Shaping a minibinder for an acyl-CoA thioesterase

We start with an 84-residue minibinder that rests its third and fourth helices against an acyl-CoA thioesterase from Actinomycetes. Nothing here is measured: every structure and every effect is a computed prediction.

The target: MSGNAVFTTEIGVRWSDQDLNGHVNNAHAITLMEEARVRATLAWTGTSPTPQTPHVVRTINADYDRELSYAPVTARVWVSRLGRTSYTVTHELYQDGERCVHGDAVIVNLDPETRRPAPLTDDERALLVGEDAG

The starting design: SSYYERMKRGQEVLRQLEKAVEEAFRKGEDKEVLIRKLKEILKQVDFSENSKRYIRVHIKIIRKDYQQENALRFLNAVKQFLKQ

Structure prediction before any mutation:
């Protein structure tokens, strides 16, 4: 898949993101993936979601390979599947060169009036994967 | 030296791109003139191959559909790539 164009970003962890055991809470790890995905989308498409361009997360999953600590997180984000009305964003969160969390979000494009799944435009498809749509 | 200098270079490049876009749409400049200016300004930074892929797609969209919105989306994308 041409979606191997990986977006990389560094996200700070706040002290308050830790649980009592000194680990970043699993729910906060989801918000780190969301932040990385938002930054990647802005980099790819030049825009953020608005009511006029509604996208919804249908599914999100996470596999917690290692604990995240109070340290910066390096996120790697890419589009791993591009469908007609949806696409999958894969996230990896690293600390100290080790993958700590990885997961997928399935994003569905909606028609703003009907709120039903609608085809991605050719331009959006091209921007999501960095390929000429022809 | 490289981090600070790269950030300063990126900020200046972004400023030049923003100015070119603003002037082009204010003056009704031809799309090919704007695109040439954008490409020349972009040469001041050595973007990664991934960034170049996305930048090329944005420029093709600007050429295909010459609207200020698409140029602003281009500016937003470049701003993010310059932070890397």
């Amino acid at each position: 898949m041409s979606g191997n164009a990986v977006f990389t970003t560094e996200i700070g962890v706040r002290w308050s993101d830790q649980d009592l055991n000194g680990h970043v809470n699993n729910a906060h790890a989801i918000t780190l993936m969301e932040e990385a995905r938002v930054r990647a989308t802005l980099a790819w498409t030049g825009t953020s979601p608005t009511p006029q361009t509604p996208h919804v997360v249908r599914t999100i999953n996470a596999d917690y390979d290692r604990e995240l600590s109070y340290a910066p997180v390096t996120a790697r984000v890419w589009v791993s599947r591009l469908g007609r009305t949806s696409y999958t964003v894969t996230h990896e969160l690293y600390q100290d060169g080790e993958r700590c969390v990885h997961g997928d979000a399935v994003i569905v494009n909606l028609d703003p009036e009907t709120r039903r799944p609608a085809p991605l435009t050719d331009d959006e498809r091209a921007l999501l994967v960095g390929e000429d749509a022809g | 030296s490289s981090y600070y200098e790269r950030m300063k270079r990126g900020q200046e490049v972004l400023r030049q791109l923003e100015k070119a876009v603003e002037e082009a749409f204010r003056k009704g400049e031809d799309k090919e003139v704007l695109i040439r200016k954008l490409k020349e300004i972009l040469k001041q930074v050595d973007f990664s191959e991934n960034s170049k892929r996305y930048i090329r797609v944005h420029i093709k969209i600007i050429r295909k559909d010459y609207q200020q919105e698409n140029a602003l989306r281009f500016l937003n994308a470049v701003k993010q790539f310059l932070k890397q």

The binder's third helix lies along the target's tail, from Asp123 to Asp132, and also reaches Ala5, Val6, Trp44 and Thr45. Its fourth helix covers the target's Leu42 to Thr47. We compare each design with the baseline, the best so far.

1. If the binder takes methionine in place of Asn50, leucine in place of Arg53, valine in place of Ile61 and aspartate in place of Asn76, the complex is predicted to form far less readily. Three of the original side chains hydrogen-bond to the target's backbone, and the fourth, Ile61, rests on its Asp123 and Leu127. The new design has no reliable placement, so we cannot single out a cause.

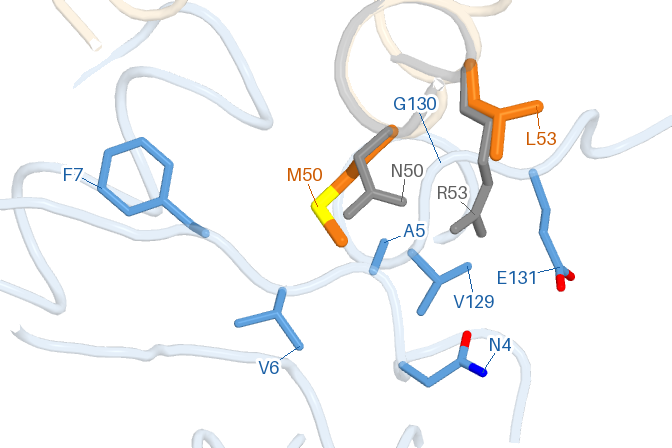
Leu53 and Met50, laid onto the earlier pose near the target's Ala5, Val6, Val129 and Gly130, with old side chains gray, new ones orange and target residues blue. Here and below, any dashes link polar atoms that lie close in one sampled model; the text counts only contacts that most of the models share.

2. The binder is altered by tyrosine in place of Lys60, and its predicted grip loosens. The lysine forms a salt bridge with the target's Asp132, whereas tyrosine only leans on Ala133. A neutral ring probably suits this acidic tail less well than a positive charge.

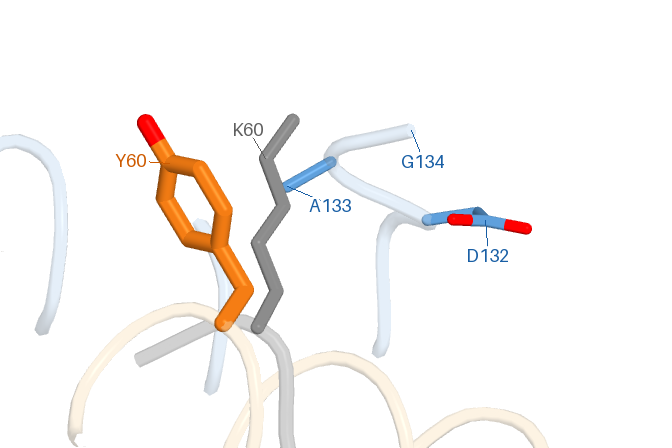
Tyrosine in place of Lys60, beside the target's Asp132 and Ala133.

3. With serine in place of Ala77, the binder appears, in the prediction, to bind much more tightly. Alanine only grazes the target's Leu42, Ala43 and Gly46, while serine hydrogen-bonds to the backbone of Ala43. Carbonyls at the end of a helix often lack partners, and a small hydroxyl plausibly supplies one without crowding. This becomes the baseline.

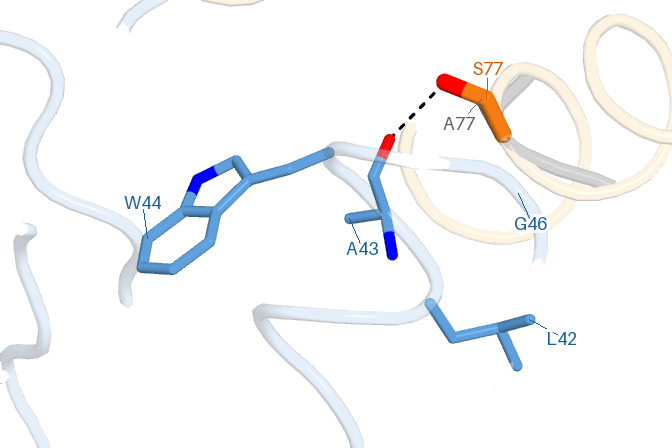
Serine in place of Ala77, beside the target's Leu42, Ala43 and Gly46.

4. For lysine in place of Arg73, the computed call is no real difference. Lysine still lies against the target's Gly46 and Thr47, but gives up a hydrogen bond to the Thr45 backbone and a salt bridge with Glu124. Those links seem dispensable, and the baseline keeps its arginine.

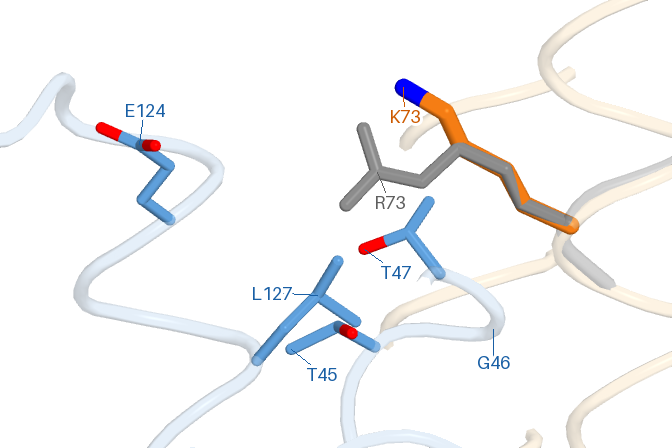
Lysine in place of Arg73, near the target's Thr45, Gly46, Thr47 and Glu124.

5. Methionine in place of Ser77, with tryptophan in place of Gln80, greatly weakens predicted binding. Tryptophan adds the target's Arg39 to the contacts with Leu42 and Ala43, but methionine merely brushes the surface and cannot bond to the Ala43 backbone. Losing the hydroxyl is a likely cause, though the tryptophan may contribute.

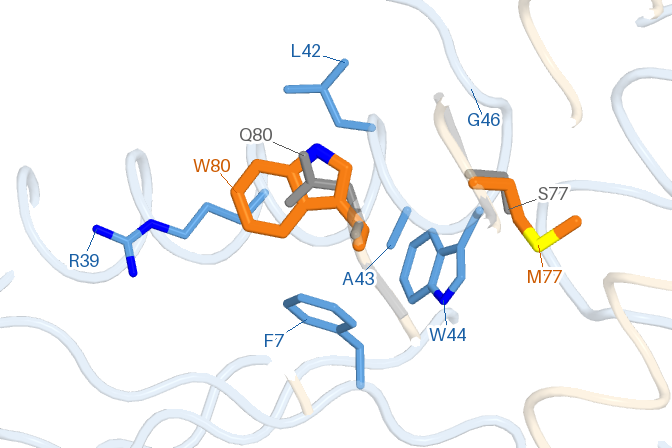
Trp80 and Met77, near the target's Arg39, Leu42 and Ala43.

6. If we put phenylalanine in place of Val57 and asparagine in place of Lys60, the complex is expected to form far less readily. The ring loses valine's contact with the target's Gly130, asparagine drops the Asp132 salt bridge, and nearby bonds to the backbone of the target's Leu128 and Val129 disappear. Added bulk, lost charge or both could be responsible.

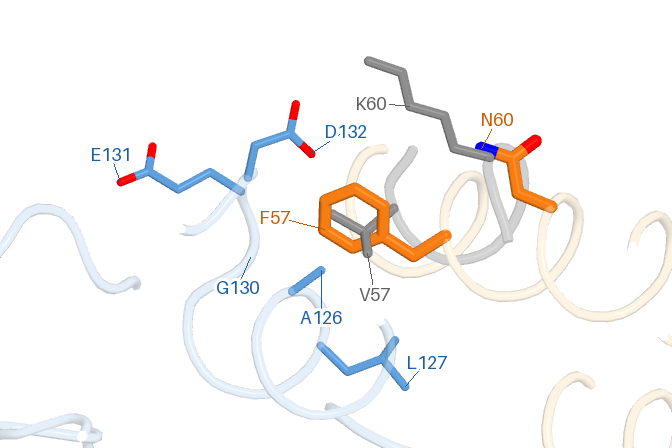
Phe57 and Asn60, along the target's Ala126, Leu127, Glu131 and Asp132.

7. The binder now receives alanine in place of Lys8, glutamate in place of Gln11, proline in place of Val57 and leucine in place of Phe81. Its modelled grip tightens. The first two positions make no lasting contact with the target, and leucine meets its Ala43 just as phenylalanine does. Proline touches less than valine, only the target's Leu127 and Gly130, while the binder's Glu49 and Lys-adjacent stretch of helix gains backbone bonds to the target's Ala133 and Glu131. The tail may be settling differently, but no single mutation can claim the gain. All four enter the baseline.

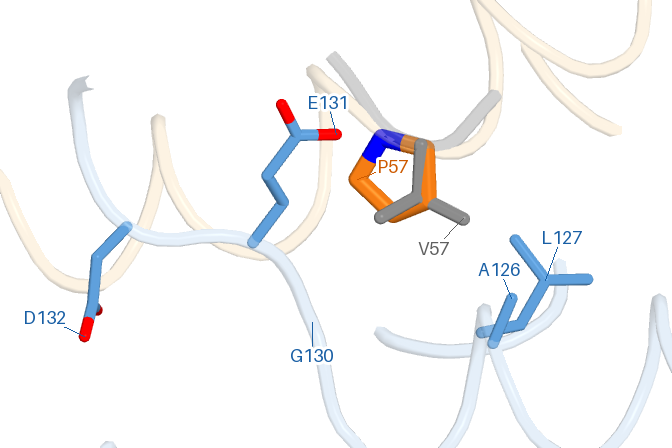
Proline in place of Val57, near the target's Leu127, Gly130 and Glu131.

8. With leucine in place of His58, the binder is predicted to bind far less tightly. Histidine hydrogen-bonds to the backbone of the target's Trp44 and nestles against Thr45 and Leu127. Leucine holds no persistent contact, and the binder sits differently, which suggests that histidine helps fix its orientation.

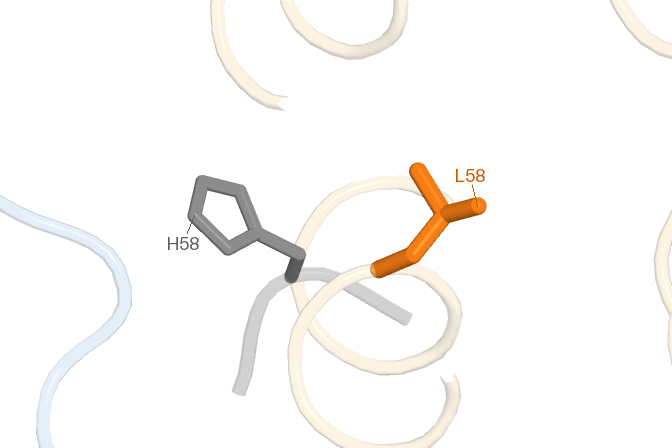
Leucine in place of His58, with the old binder laid onto the new pose and no target residue close enough to draw.

9. For glutamine in place of His58, the computed call is worse. Glutamine bonds to the backbone of the target's Trp44 and Thr45 and still touches Leu127, but no longer packs against Thr45. Hydrogen bonding alone seems insufficient, so the shape of the histidine ring probably matters too.

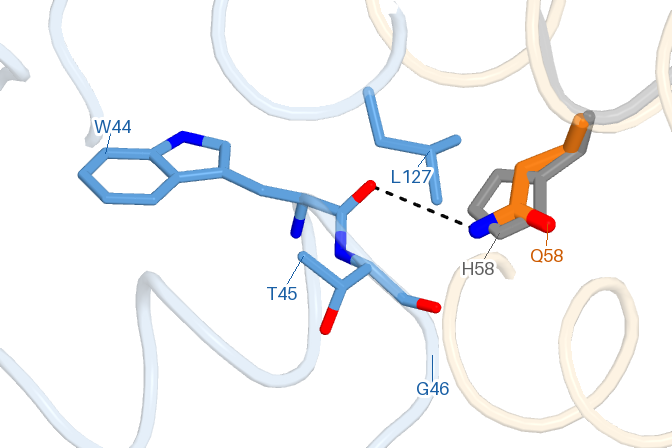
Glutamine in place of His58, beside the target's Trp44, Thr45 and Leu127.

10. Tryptophan in place of Arg56 weakens predicted binding. In the baseline, arginine runs along the target's Glu131, Asp132 and Ala133 and bonds to the Glu131 backbone. Tryptophan reaches only Ala133, and the binder's Glu49 loses its bond to that residue. The large, rigid ring may fit the tail poorly.

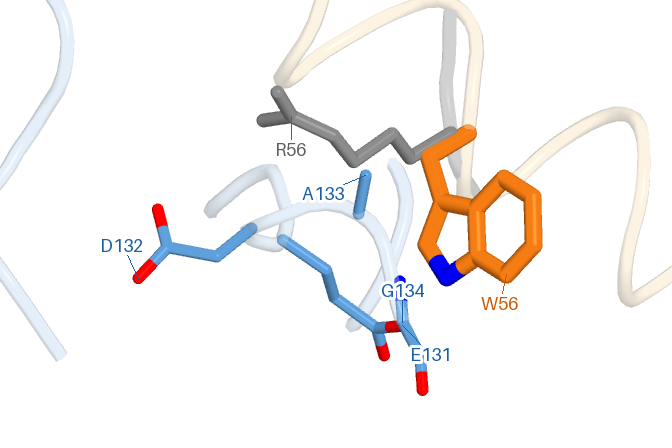
Tryptophan in place of Arg56, near the target's Glu131, Asp132 and Ala133.

11. If the binder takes isoleucine in place of Tyr54, the complex is expected to form about as readily. Isoleucine keeps contact with the target's Ala5 and Trp44, while giving up Gly130 and a bond to the Ala5 backbone. An aromatic ring looks unnecessary here, though the baseline stays unchanged.

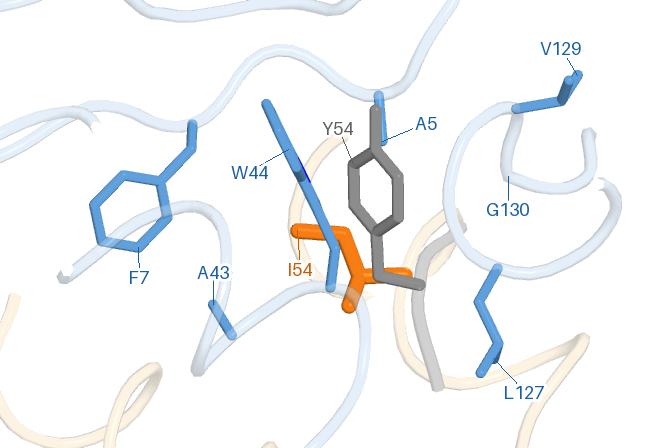
Isoleucine in place of Tyr54, beside the target's Ala5, Trp44 and Gly130.

12. The binder is altered by aspartate in place of Glu49, serine in place of Lys64, phenylalanine in place of Asn76 and phenylalanine in place of Leu81. Its predicted grip loosens. The shorter side chains at 49 and 64 let go of the target, costing a bond to the Ala133 backbone and the Asp123 salt bridge. The rings keep contact with the target's Gly46 and Ala43, but the bond to the Gly46 backbone goes. These polar losses could explain the result, although we cannot separate them.

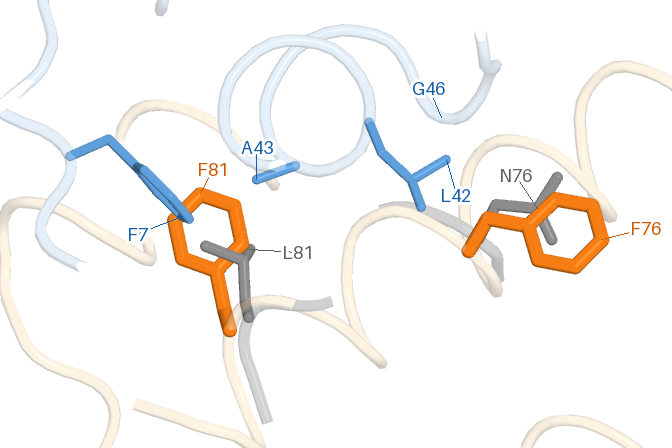
Phe76 and Phe81, near the target's Phe7, Ala43 and Gly46.

13. With lysine in place of Arg53 and threonine in place of Tyr54, the binder appears, by computation, to bind more tightly. Lysine keeps the salt bridge with the target's Asp132 and trades a bond to the Val129 backbone for one to Gly3. Threonine touches only the target's Trp44, while the binder's Asn50, Pro57 and Leu81 gain contacts with Val6, Ala126 and Phe7, respectively. The smaller pair may let the helices settle closer, and both mutations join the baseline.

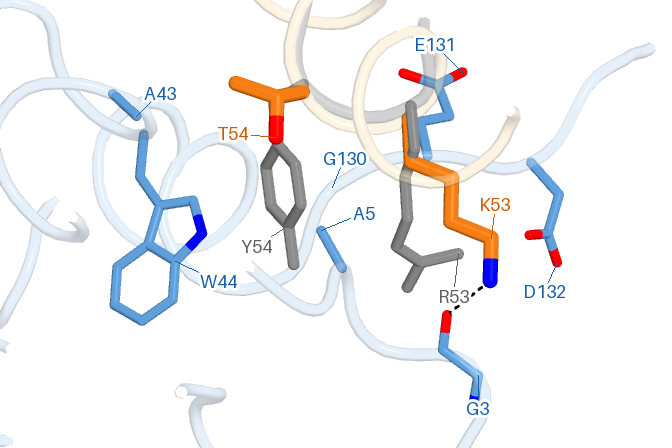
Lys53 and Thr54, among the target's Gly3, Ala5, Trp44 and Asp132.

14. For valine in place of Arg56 with lysine in place of Arg73, the computed call is essentially no difference. Bonds to the backbone of the target's Glu131 and Thr45 go, so neither seems essential. Unlike tryptophan, valine stays against Glu131 as well as Ala133, which may be why it is tolerated. The baseline keeps both arginines.

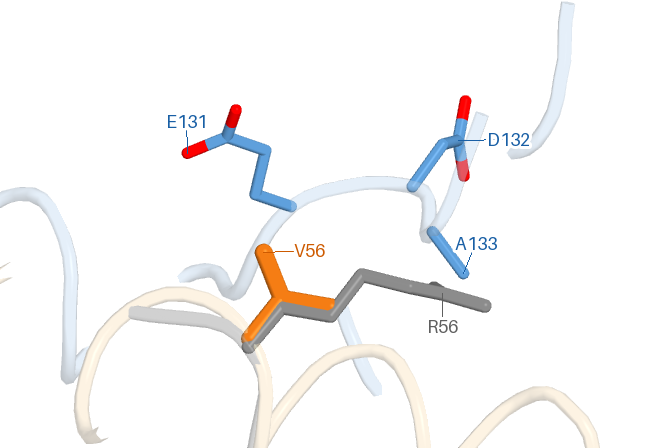
Valine in place of Arg56, beside the target's Glu131, Asp132 and Ala133.

15. Glutamine in place of Pro57 greatly weakens predicted binding. Proline sits on the target's Ala126 and Leu127, whereas glutamine leaves Leu127 for Gly130 and Glu131. The binder's Lys53 also loses its contact with the target's Ala5 and its main-chain bond to Glu131. This spot seems to prefer a compact, nonpolar residue.

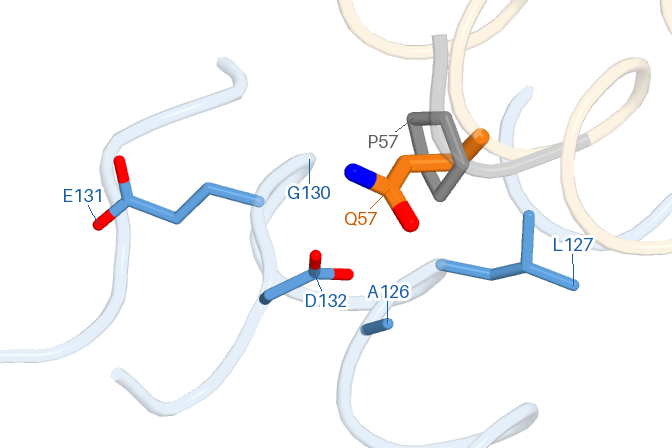
Glutamine in place of Pro57, near the target's Ala126, Leu127, Gly130 and Glu131.

16. If we put glutamine in place of Arg56, arginine in place of Lys64, glutamate in place of Leu81 and glutamate in place of Gln84, the complex is predicted to form far less readily. Arg64 preserves the salt bridge with the target's Asp123, and Gln56 keeps the same partners as the tolerated valine. Glu84 exchanges a bond to the target's Thr8 backbone for one to Thr9, while Glu81 all but leaves Phe7 and Ala43. Charge at that nonpolar patch is a reasonable suspect, as is a more negative binder facing an acidic tail, but neither is tested alone.

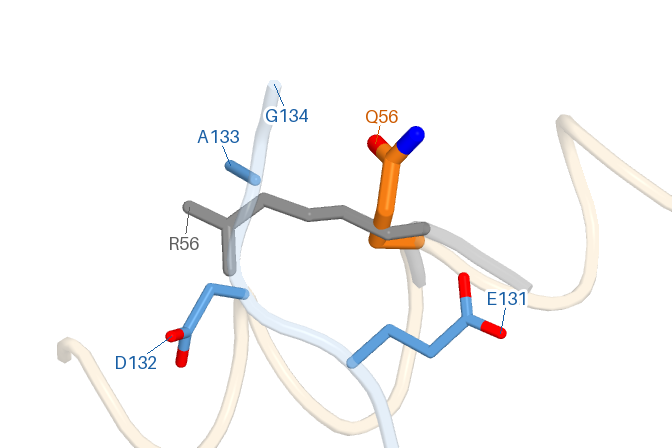
Glutamine in place of Arg56, beside the target's Glu131, Asp132 and Ala133.

Design 13 is the best overall, with a confidently modelled interface and far better predicted binding than the start. It carries Ala8, Glu11, Lys53, Thr54, Pro57, Ser77 and Leu81.

The final design: SSYYERMARGEEVLRQLEKAVEEAFRKGEDKEVLIRKLKEILKQVDFSENSKKTIRPHIKIIRKDYQQENALRFLNSVKQLLKQ

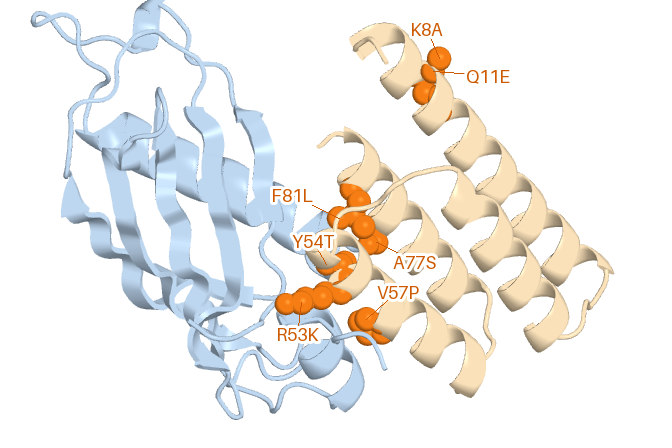
The final complex, with the target pale blue, the binder pale orange and side chains that differ from the start as orange spheres.

So what does this target want? Most clearly, the predictions favor well-fitted hydrogen-bond donors facing its backbone at Ala43 and Trp44: serine at binder position 77 and histidine at 58. They favor a compact, nonpolar residue at 57, over the target's Ala126 and Leu127, and a positive charge at 60, facing the acidic tail.

With less certainty, since these positions change only in combination, they favor lysine at 53, a positive residue at 64 for the target's Asp123, leucine at 81 against its Phe7 and Ala43, and asparagines at 50 and 76 for its backbone. Binder positions 54, 56 and 73 allow some freedom. The predictions argue against large rings at 56 and 60, glutamine at 57 and nonpolar replacements for His58 or Ser77, and more tentatively against a ring at 57 or an acid at 81.